# Mutating a minibinder against ribosomal protein uS11

The target is small ribosomal subunit protein uS11 from Candidatus Vidania fulgoroideae.

Target sequence: MYKCELYIISTKNNTIVTFKKFKNVVFCKSAGNLKFKGTKKSTPFAAQKLGEFVYNEIKKQNIKEINIKTKGFGPGREAILRVFSSESINIRKISDITPYPHNGCRPKKKRRV

Starting binder sequence: SIEEAIDILDGLVMALHVTIIRLEVAEEEEPSEGVRRAIRVNTEAEDEAIETINELADILAHQ

Co-folded model of the target and the binder:
């Protein structure tokens, strides 16, 4: 928890990135904050621009190593990971924190009709 | 509009996520049942908001 962590939330509509340095949230940024509108927020290009912005902010912090946590599988996830993989920053760990539904074969609690 | 609803939910997800991170930092420094419950409640809200965003985005794609 005390390391530098990058959180990527990718939905079908948007990509949201939050960066924590030790105990402090440094920023939270989305494709919408970069003025992408409507369906353009969900494009790989919007996510790439967000990733470039985020990388530059992290570089300003003189940070050499981060952990990445992802939630969701929108198109922004891979685009941002590609930006960070092509740069000189060391990604120590990538974790997926997406909640998954239970296997759906259990009986539902009764229905009263 | 559906797009306005998604924009509002995007803002909610951003706020909830920052809150969850701060609660997790606090819980690691001083474990507490109250903080763990707050993490669970906010995480459930974030996940529901994300699910709603995805559903609304699907509706827009089929218009």

All structures and outcomes here come from computer predictions of the interface, not from measurements.

## V18→F/E28→M

What happens when the binder's first helix takes V18→F/E28→M? The calculation disfavors this mutant, so the starting design remains the reference, the best design so far.

Binder V18 rests against target V25 and C28, whereas the larger phenylalanine reaches only V25. Neighboring binder M14 also loses target K29. Position 28 touches target M1 as either residue. The ring may fit poorly, although the two mutations cannot be judged separately.

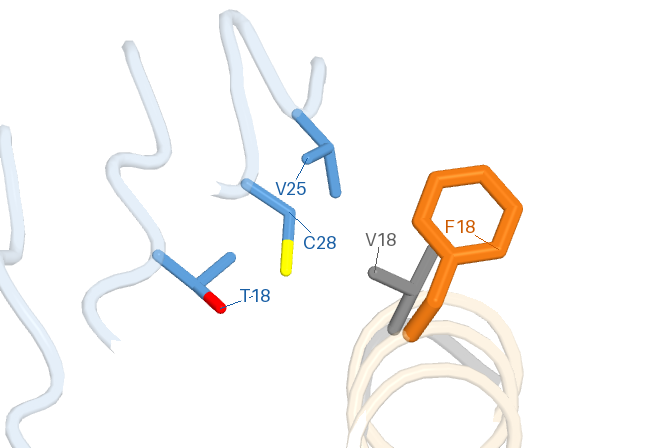
V18→F beside target T18, V25 and C28, with the old side chain in gray, the new one in orange and target residues in blue. Here and below, any dashes link polar atoms that lie close in one sampled model; the description keeps to bonds found in a majority of the models.

## D10→N/V13→Y

How does the same helix respond to D10→N/V13→Y? This pair is strongly disfavored.

In the reference, binder D10 hydrogen-bonds to target N13 and N14 and forms a salt bridge with K41, while binder V13 nestles against target I9 and I16. The mutant cannot be placed reliably on the target, so its contacts are unknown. Lost charge, added bulk or both could be responsible.

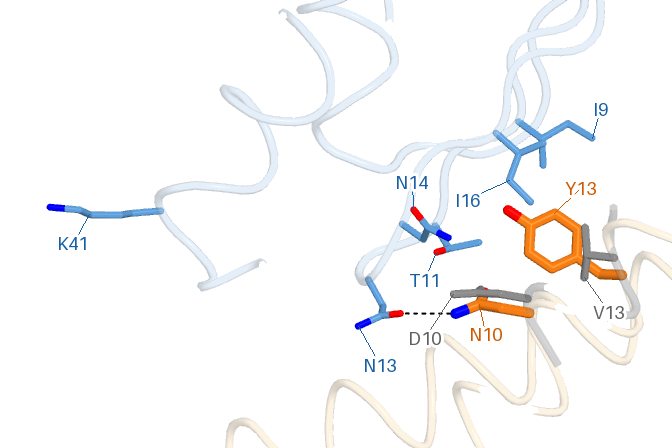
D10→N/V13→Y with target I9, T11, N13, N14, I16 and K41.

## V35→I

Does V35→I, in the binder's second helix, make a difference? The calculation is indifferent, and the reference stands.

Neither valine nor isoleucine makes a lasting contact with the target, so the extra carbon has no evident role at the interface.

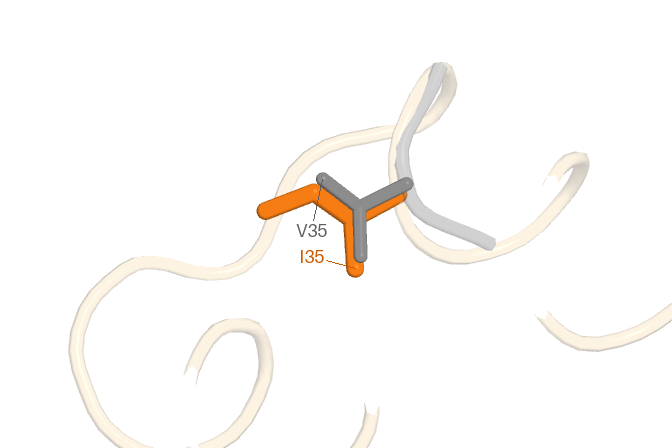
V35→I, with no target residue near enough to be drawn.

## E28→Q/A57→T

What about one mutation in each helix, E28→Q/A57→T? The outcome is essentially unchanged, and neither is kept.

Binder position 28 trades its contact with target M1 for a faint brush with Y2. Next door, binder E29 gains a hydrogen bond to Y2 and stops nestling against target K23. Threonine at 57 meets target K12 just as alanine does. These shifts appear to be minor or to cancel.

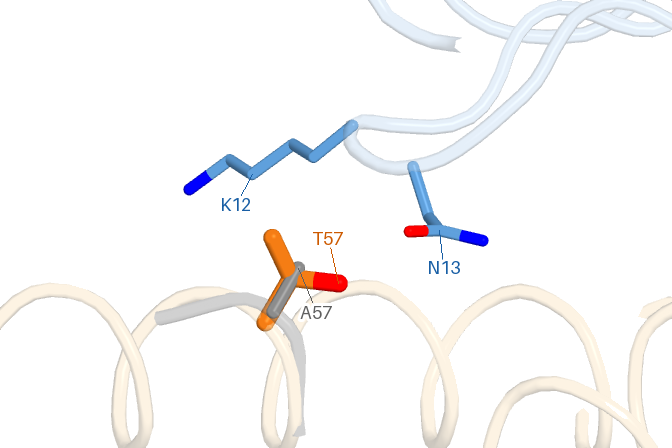
A57→T near target K12 and N13.

## H17→N/V35→I

Suppose H17→N, midway along the first helix, accompanies V35→I? The calculation favors this mutant, and both mutations enter the reference.

Binder H17 lies against Y7, I9 and T18 on the target's strands. The smaller asparagine gives up Y7, keeps I9 and hydrogen-bonds to T18. Binder I35 still has no stable partner on the target, and since V35→I alone is neutral, H17→N is the likely source of the gain. An amide may suit this partly polar patch better than a ring.

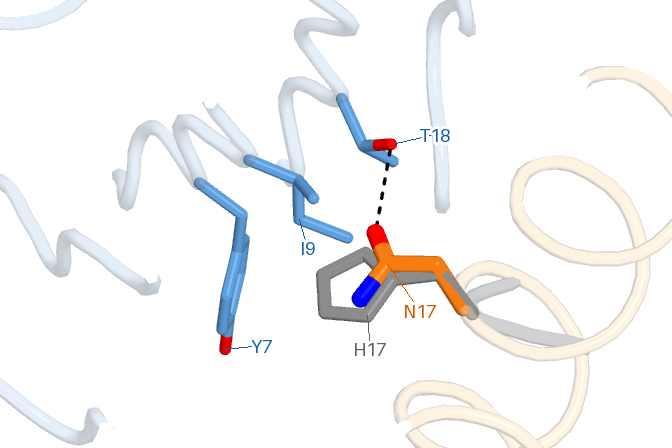
H17→N with target Y7, I9 and T18.

## V25→Y/D58→S

Where does V25→Y/D58→S, late in each helix, leave the design? It is disfavored, and the reference stays.

Tyrosine at binder position 25 touches target K23 as valine does, but binder E29 loses its contact and salt bridge with that lysine. At 58, serine offers target K12 a hydrogen bond in place of aspartate's close contact and salt bridge. Both lysines thus lose an acidic partner, a plausible cost that cannot be pinned on either mutation.

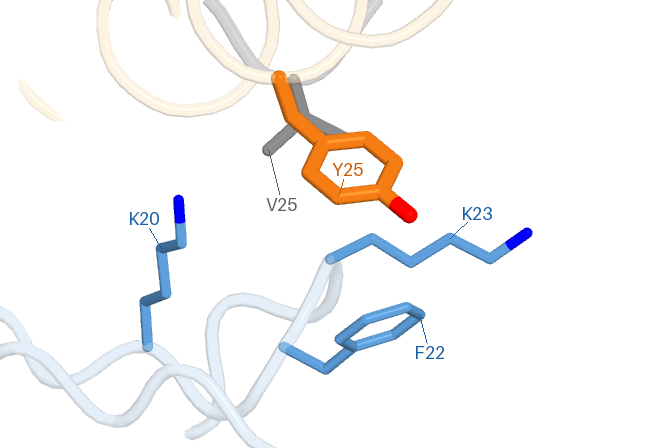
V25→Y beside target K20, F22 and K23.

## V13→L

How does the first helix take V13→L? The calculation has no real preference, so valine stays.

Leucine covers the same target residues, I9 and I16, and binder E46 picks up a contact with I9. This hydrophobic patch seems to accept a slightly longer aliphatic side chain without rewarding it.

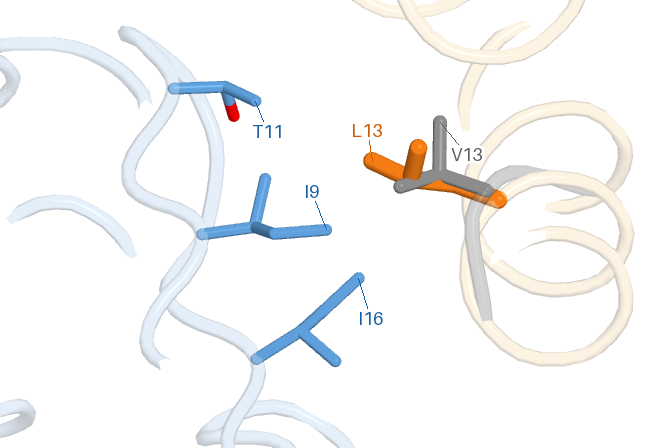
V13→L with target I9, T11 and I16.

## M14→Q/N54→E

What follows from M14→Q in the first helix and N54→E in the second? The calculation disfavors the combination.

Binder M14 stretches across target I16, C28, K29 and S30. Glutamine retains I16 and C28 and hydrogen-bonds to S30, but loses K29. Binder N54 hydrogen-bonds to the backbone of target K12, while the longer glutamate touches T11 and K12 without that bond. The cost could come from polarity against a largely nonpolar patch, from the missing backbone bond, or from both.

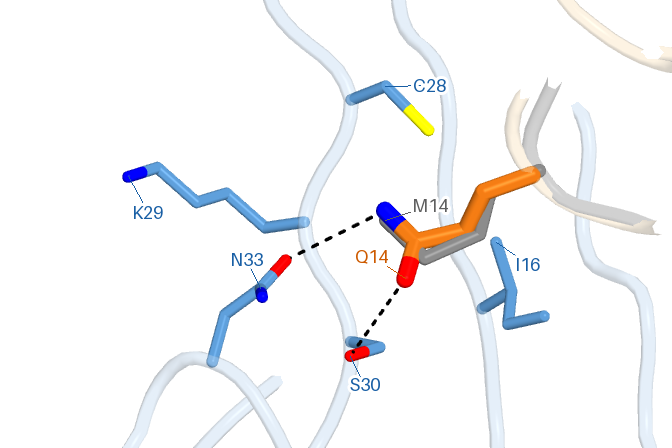
M14→Q among target I16, C28, K29, S30 and N33.

## D47→M/D58→Y

And if the second helix exchanges its aspartates through D47→M/D58→Y? This mutant is disfavored relative to the reference.

Methionine at binder position 47 keeps target P99 but cannot form the salt bridge with K71. Tyrosine at 58 loses the bridge to target K12 and finds no lasting replacement. New contacts from binder T43 to P99 and binder E46 to K71 apparently fail to compensate. Both mutants that remove D58 fare worse, which hints that its charge matters, though each carries another mutation.

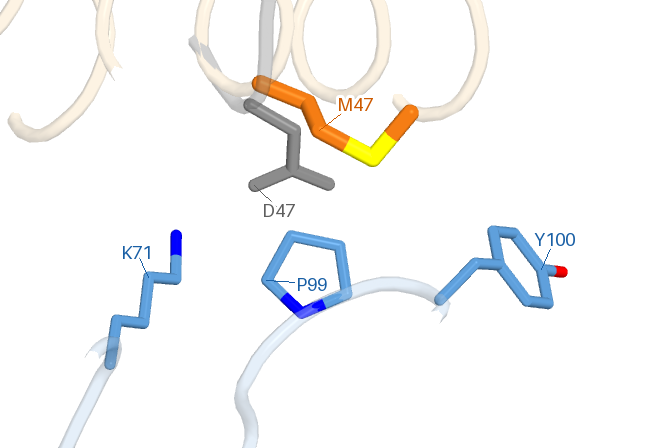
D47→M near target K71, P99 and Y100.

## A57→Y

What does A57→Y do near the end of the second helix? It is neither favored nor disfavored, and alanine stays.

The tyrosine keeps alanine's contact with target K12 and extends to N13. There seems to be room beside this target loop, but covering more of it brings no predicted advantage.

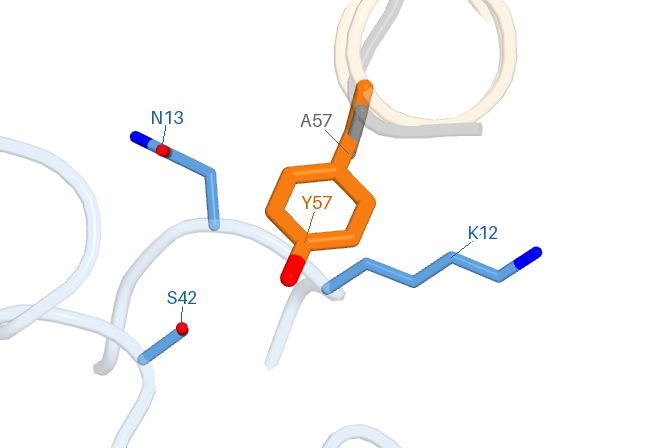
A57→Y with target K12, N13 and S42.

## E29→D

Does shortening an acid in the first helix, E29→D, matter? The calculation treats the two about equally, and E29 remains.

Aspartate preserves the salt bridge to target K23, lies less snugly against it and adds a hydrogen bond to target Y2. The length of this binder side chain appears to matter little.

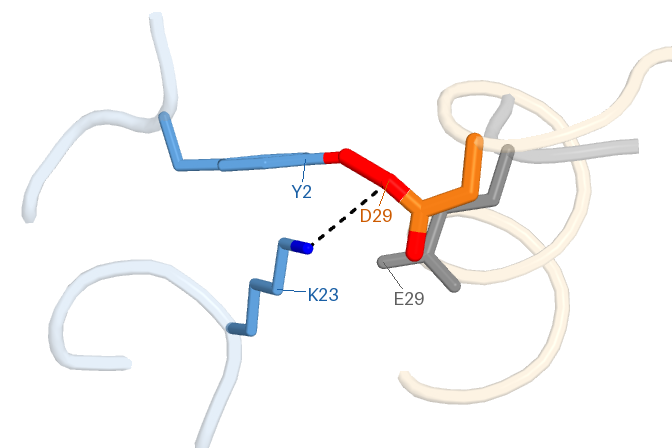
E29→D beside target Y2 and K23.

## D47→N

What if the second helix swaps an acid for its amide, D47→N? The result is level with the reference, which is retained.

Asparagine still touches target P99, and a hydrogen bond to target K71 replaces the salt bridge. A charge at 47 therefore seems dispensable when a polar contact survives, perhaps because binder E46 also pairs with K71. That shifts some suspicion in D47→M/D58→Y toward position 58, without clearing methionine.

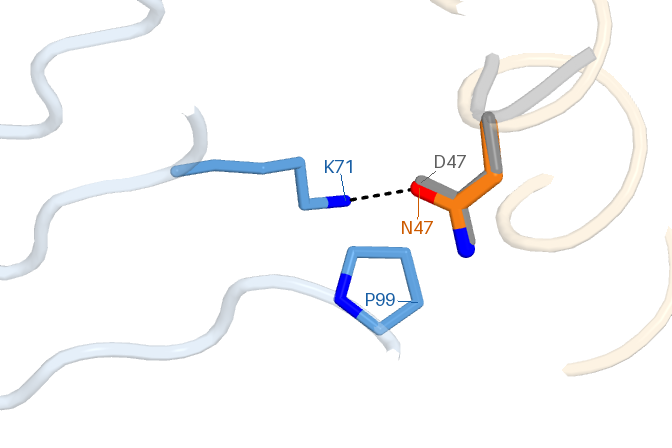
D47→N with target K71 and P99.

## N17→Q/N54→D

How do the binder's asparagines respond to N17→Q/N54→D? The calculation registers no clear change, and both asparagines stay.

Glutamine at 17 keeps target I9 but lacks the hydrogen bond to T18. Aspartate at 54 retains both the contact with target K12 and the bond to its backbone. Unless the mutations offset each other, the T18 bond is not essential, and the earlier gain may owe more to replacing histidine. At 54, length may matter more than charge, since aspartate keeps the bond that glutamate loses.

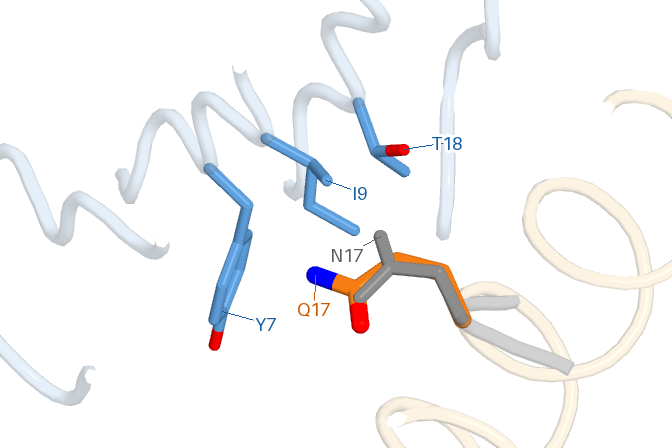
N17→Q near target Y7, I9 and T18.

## E29→Q

What comes of removing a charge from the first helix with E29→Q? The calculation is again neutral, and the reference is unchanged.

Glutamine lies against target K23 without a salt bridge. That bridge evidently contributes little, so its loss alone is unlikely to explain V25→Y/D58→S. The tyrosine itself and the removal of binder D58 remain candidates there.

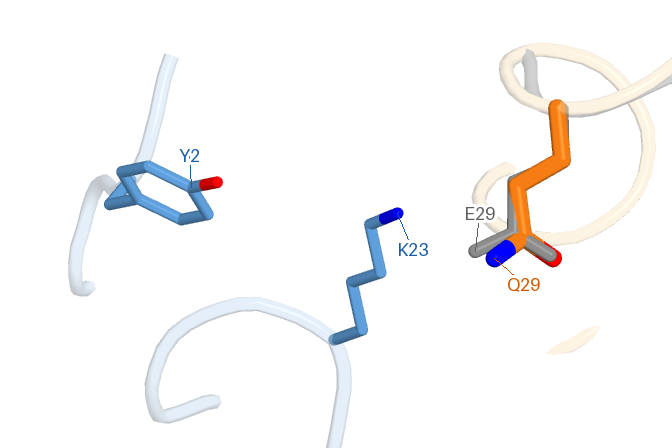
E29→Q beside target Y2 and K23.

## I21→Y/A57→E

How does the design fare with I21→Y in the first helix and A57→E in the second? The calculation disfavors it by a wide margin.

Binder I21 sits among target Y7, T18, K20 and V25. Tyrosine keeps only K20 of these, reaching instead to K23 and the backbone of F22. Binder E57 hydrogen-bonds to target T11 and the backbone of K12 and N13, and rests against N13.

The changes spread along the first helix. Binder N17 gains target Y7, but binder I6, D10 and V13 lose their close fit against target N13, N14 and I9, respectively. Because position 57 tolerates threonine and tyrosine, a ring at 21 displacing the helix is a reasonable suspect, though glutamate is not tested alone. New hydrogen bonds clearly do not guarantee a favored design.

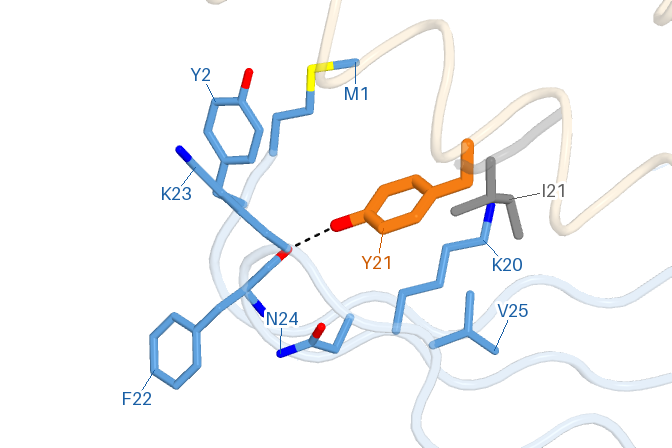
I21→Y with target M1, Y2, K20, F22, K23, N24 and V25.

## D10→E

Does lengthening an acid in the first helix, D10→E, matter? This mutant is favored by the calculation and becomes the reference.

Glutamate keeps the hydrogen bonds to target N13 and N14, the close fit against N14 and the salt bridge with K41. Elsewhere, binder I50 loses target T11. The contacts do not explain the gain, although the longer side chain may reach the same partners with less strain.

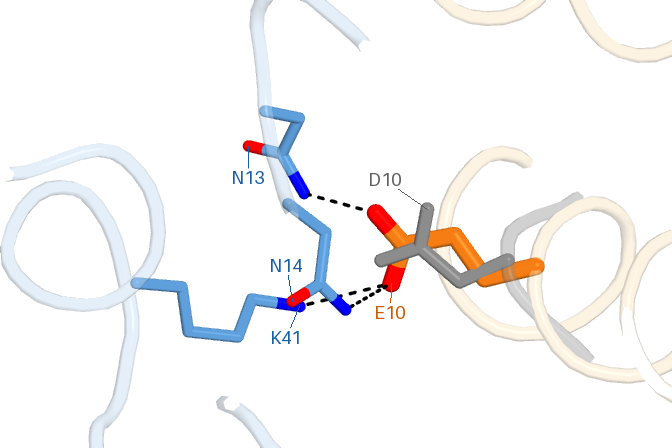
D10→E with target N13, N14 and K41.

## What this target asks of a binder

Which design is best overall? It carries D10→E/H17→N/V35→I, has a confidently predicted interface and is strongly favored over the start.

Final binder sequence: SIEEAIDILEGLVMALNVTIIRLEVAEEEEPSEGIRRAIRVNTEAEDEAIETINELADILAHQ

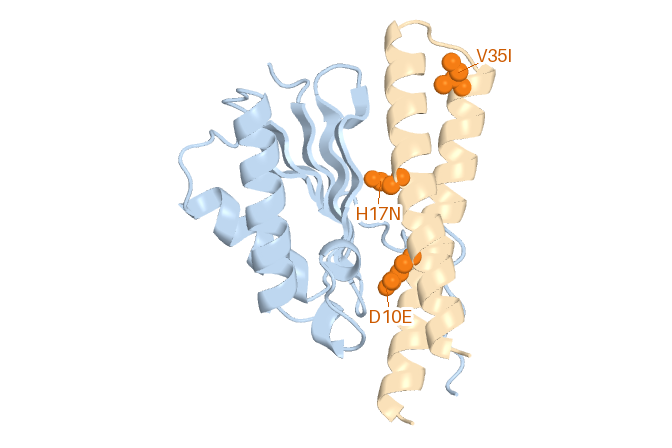
The final complex, with the target in pale blue, the binder in pale orange and side chains that differ from the start as orange spheres.

In the first helix, the predictions favor glutamate at binder position 10, facing target N13, N14 and K41, and an amide at 17, beside target I9 and T18. Around these, they favor retaining nonpolar side chains on the target's strands: valine or leucine at 13, methionine at 14, valine at 18 and isoleucine at 21. Binder I6 and D7 also meet target N13 and K41, but are untested.

In the second helix, the predictions support aspartate or asparagine at 47 for target K71, asparagine or aspartate at 54 for the backbone of K12, and aspartate at 58 for its charged side chain. Binder E46, I50 and I53 contribute contacts but are also untested. Positions 29, 35 and 57 accept several residues with little effect.

The predictions discourage aromatic rings at binder positions 13, 18, 21 and 25, glutamine at 14, glutamate at 54, and losing the acid at 10 or 58. Each of these warnings comes from paired mutations and is therefore tentative. Overall, the calculation favors compact nonpolar side chains against the strands, flanked by polar and acidic partners for the target's asparagines and lysines.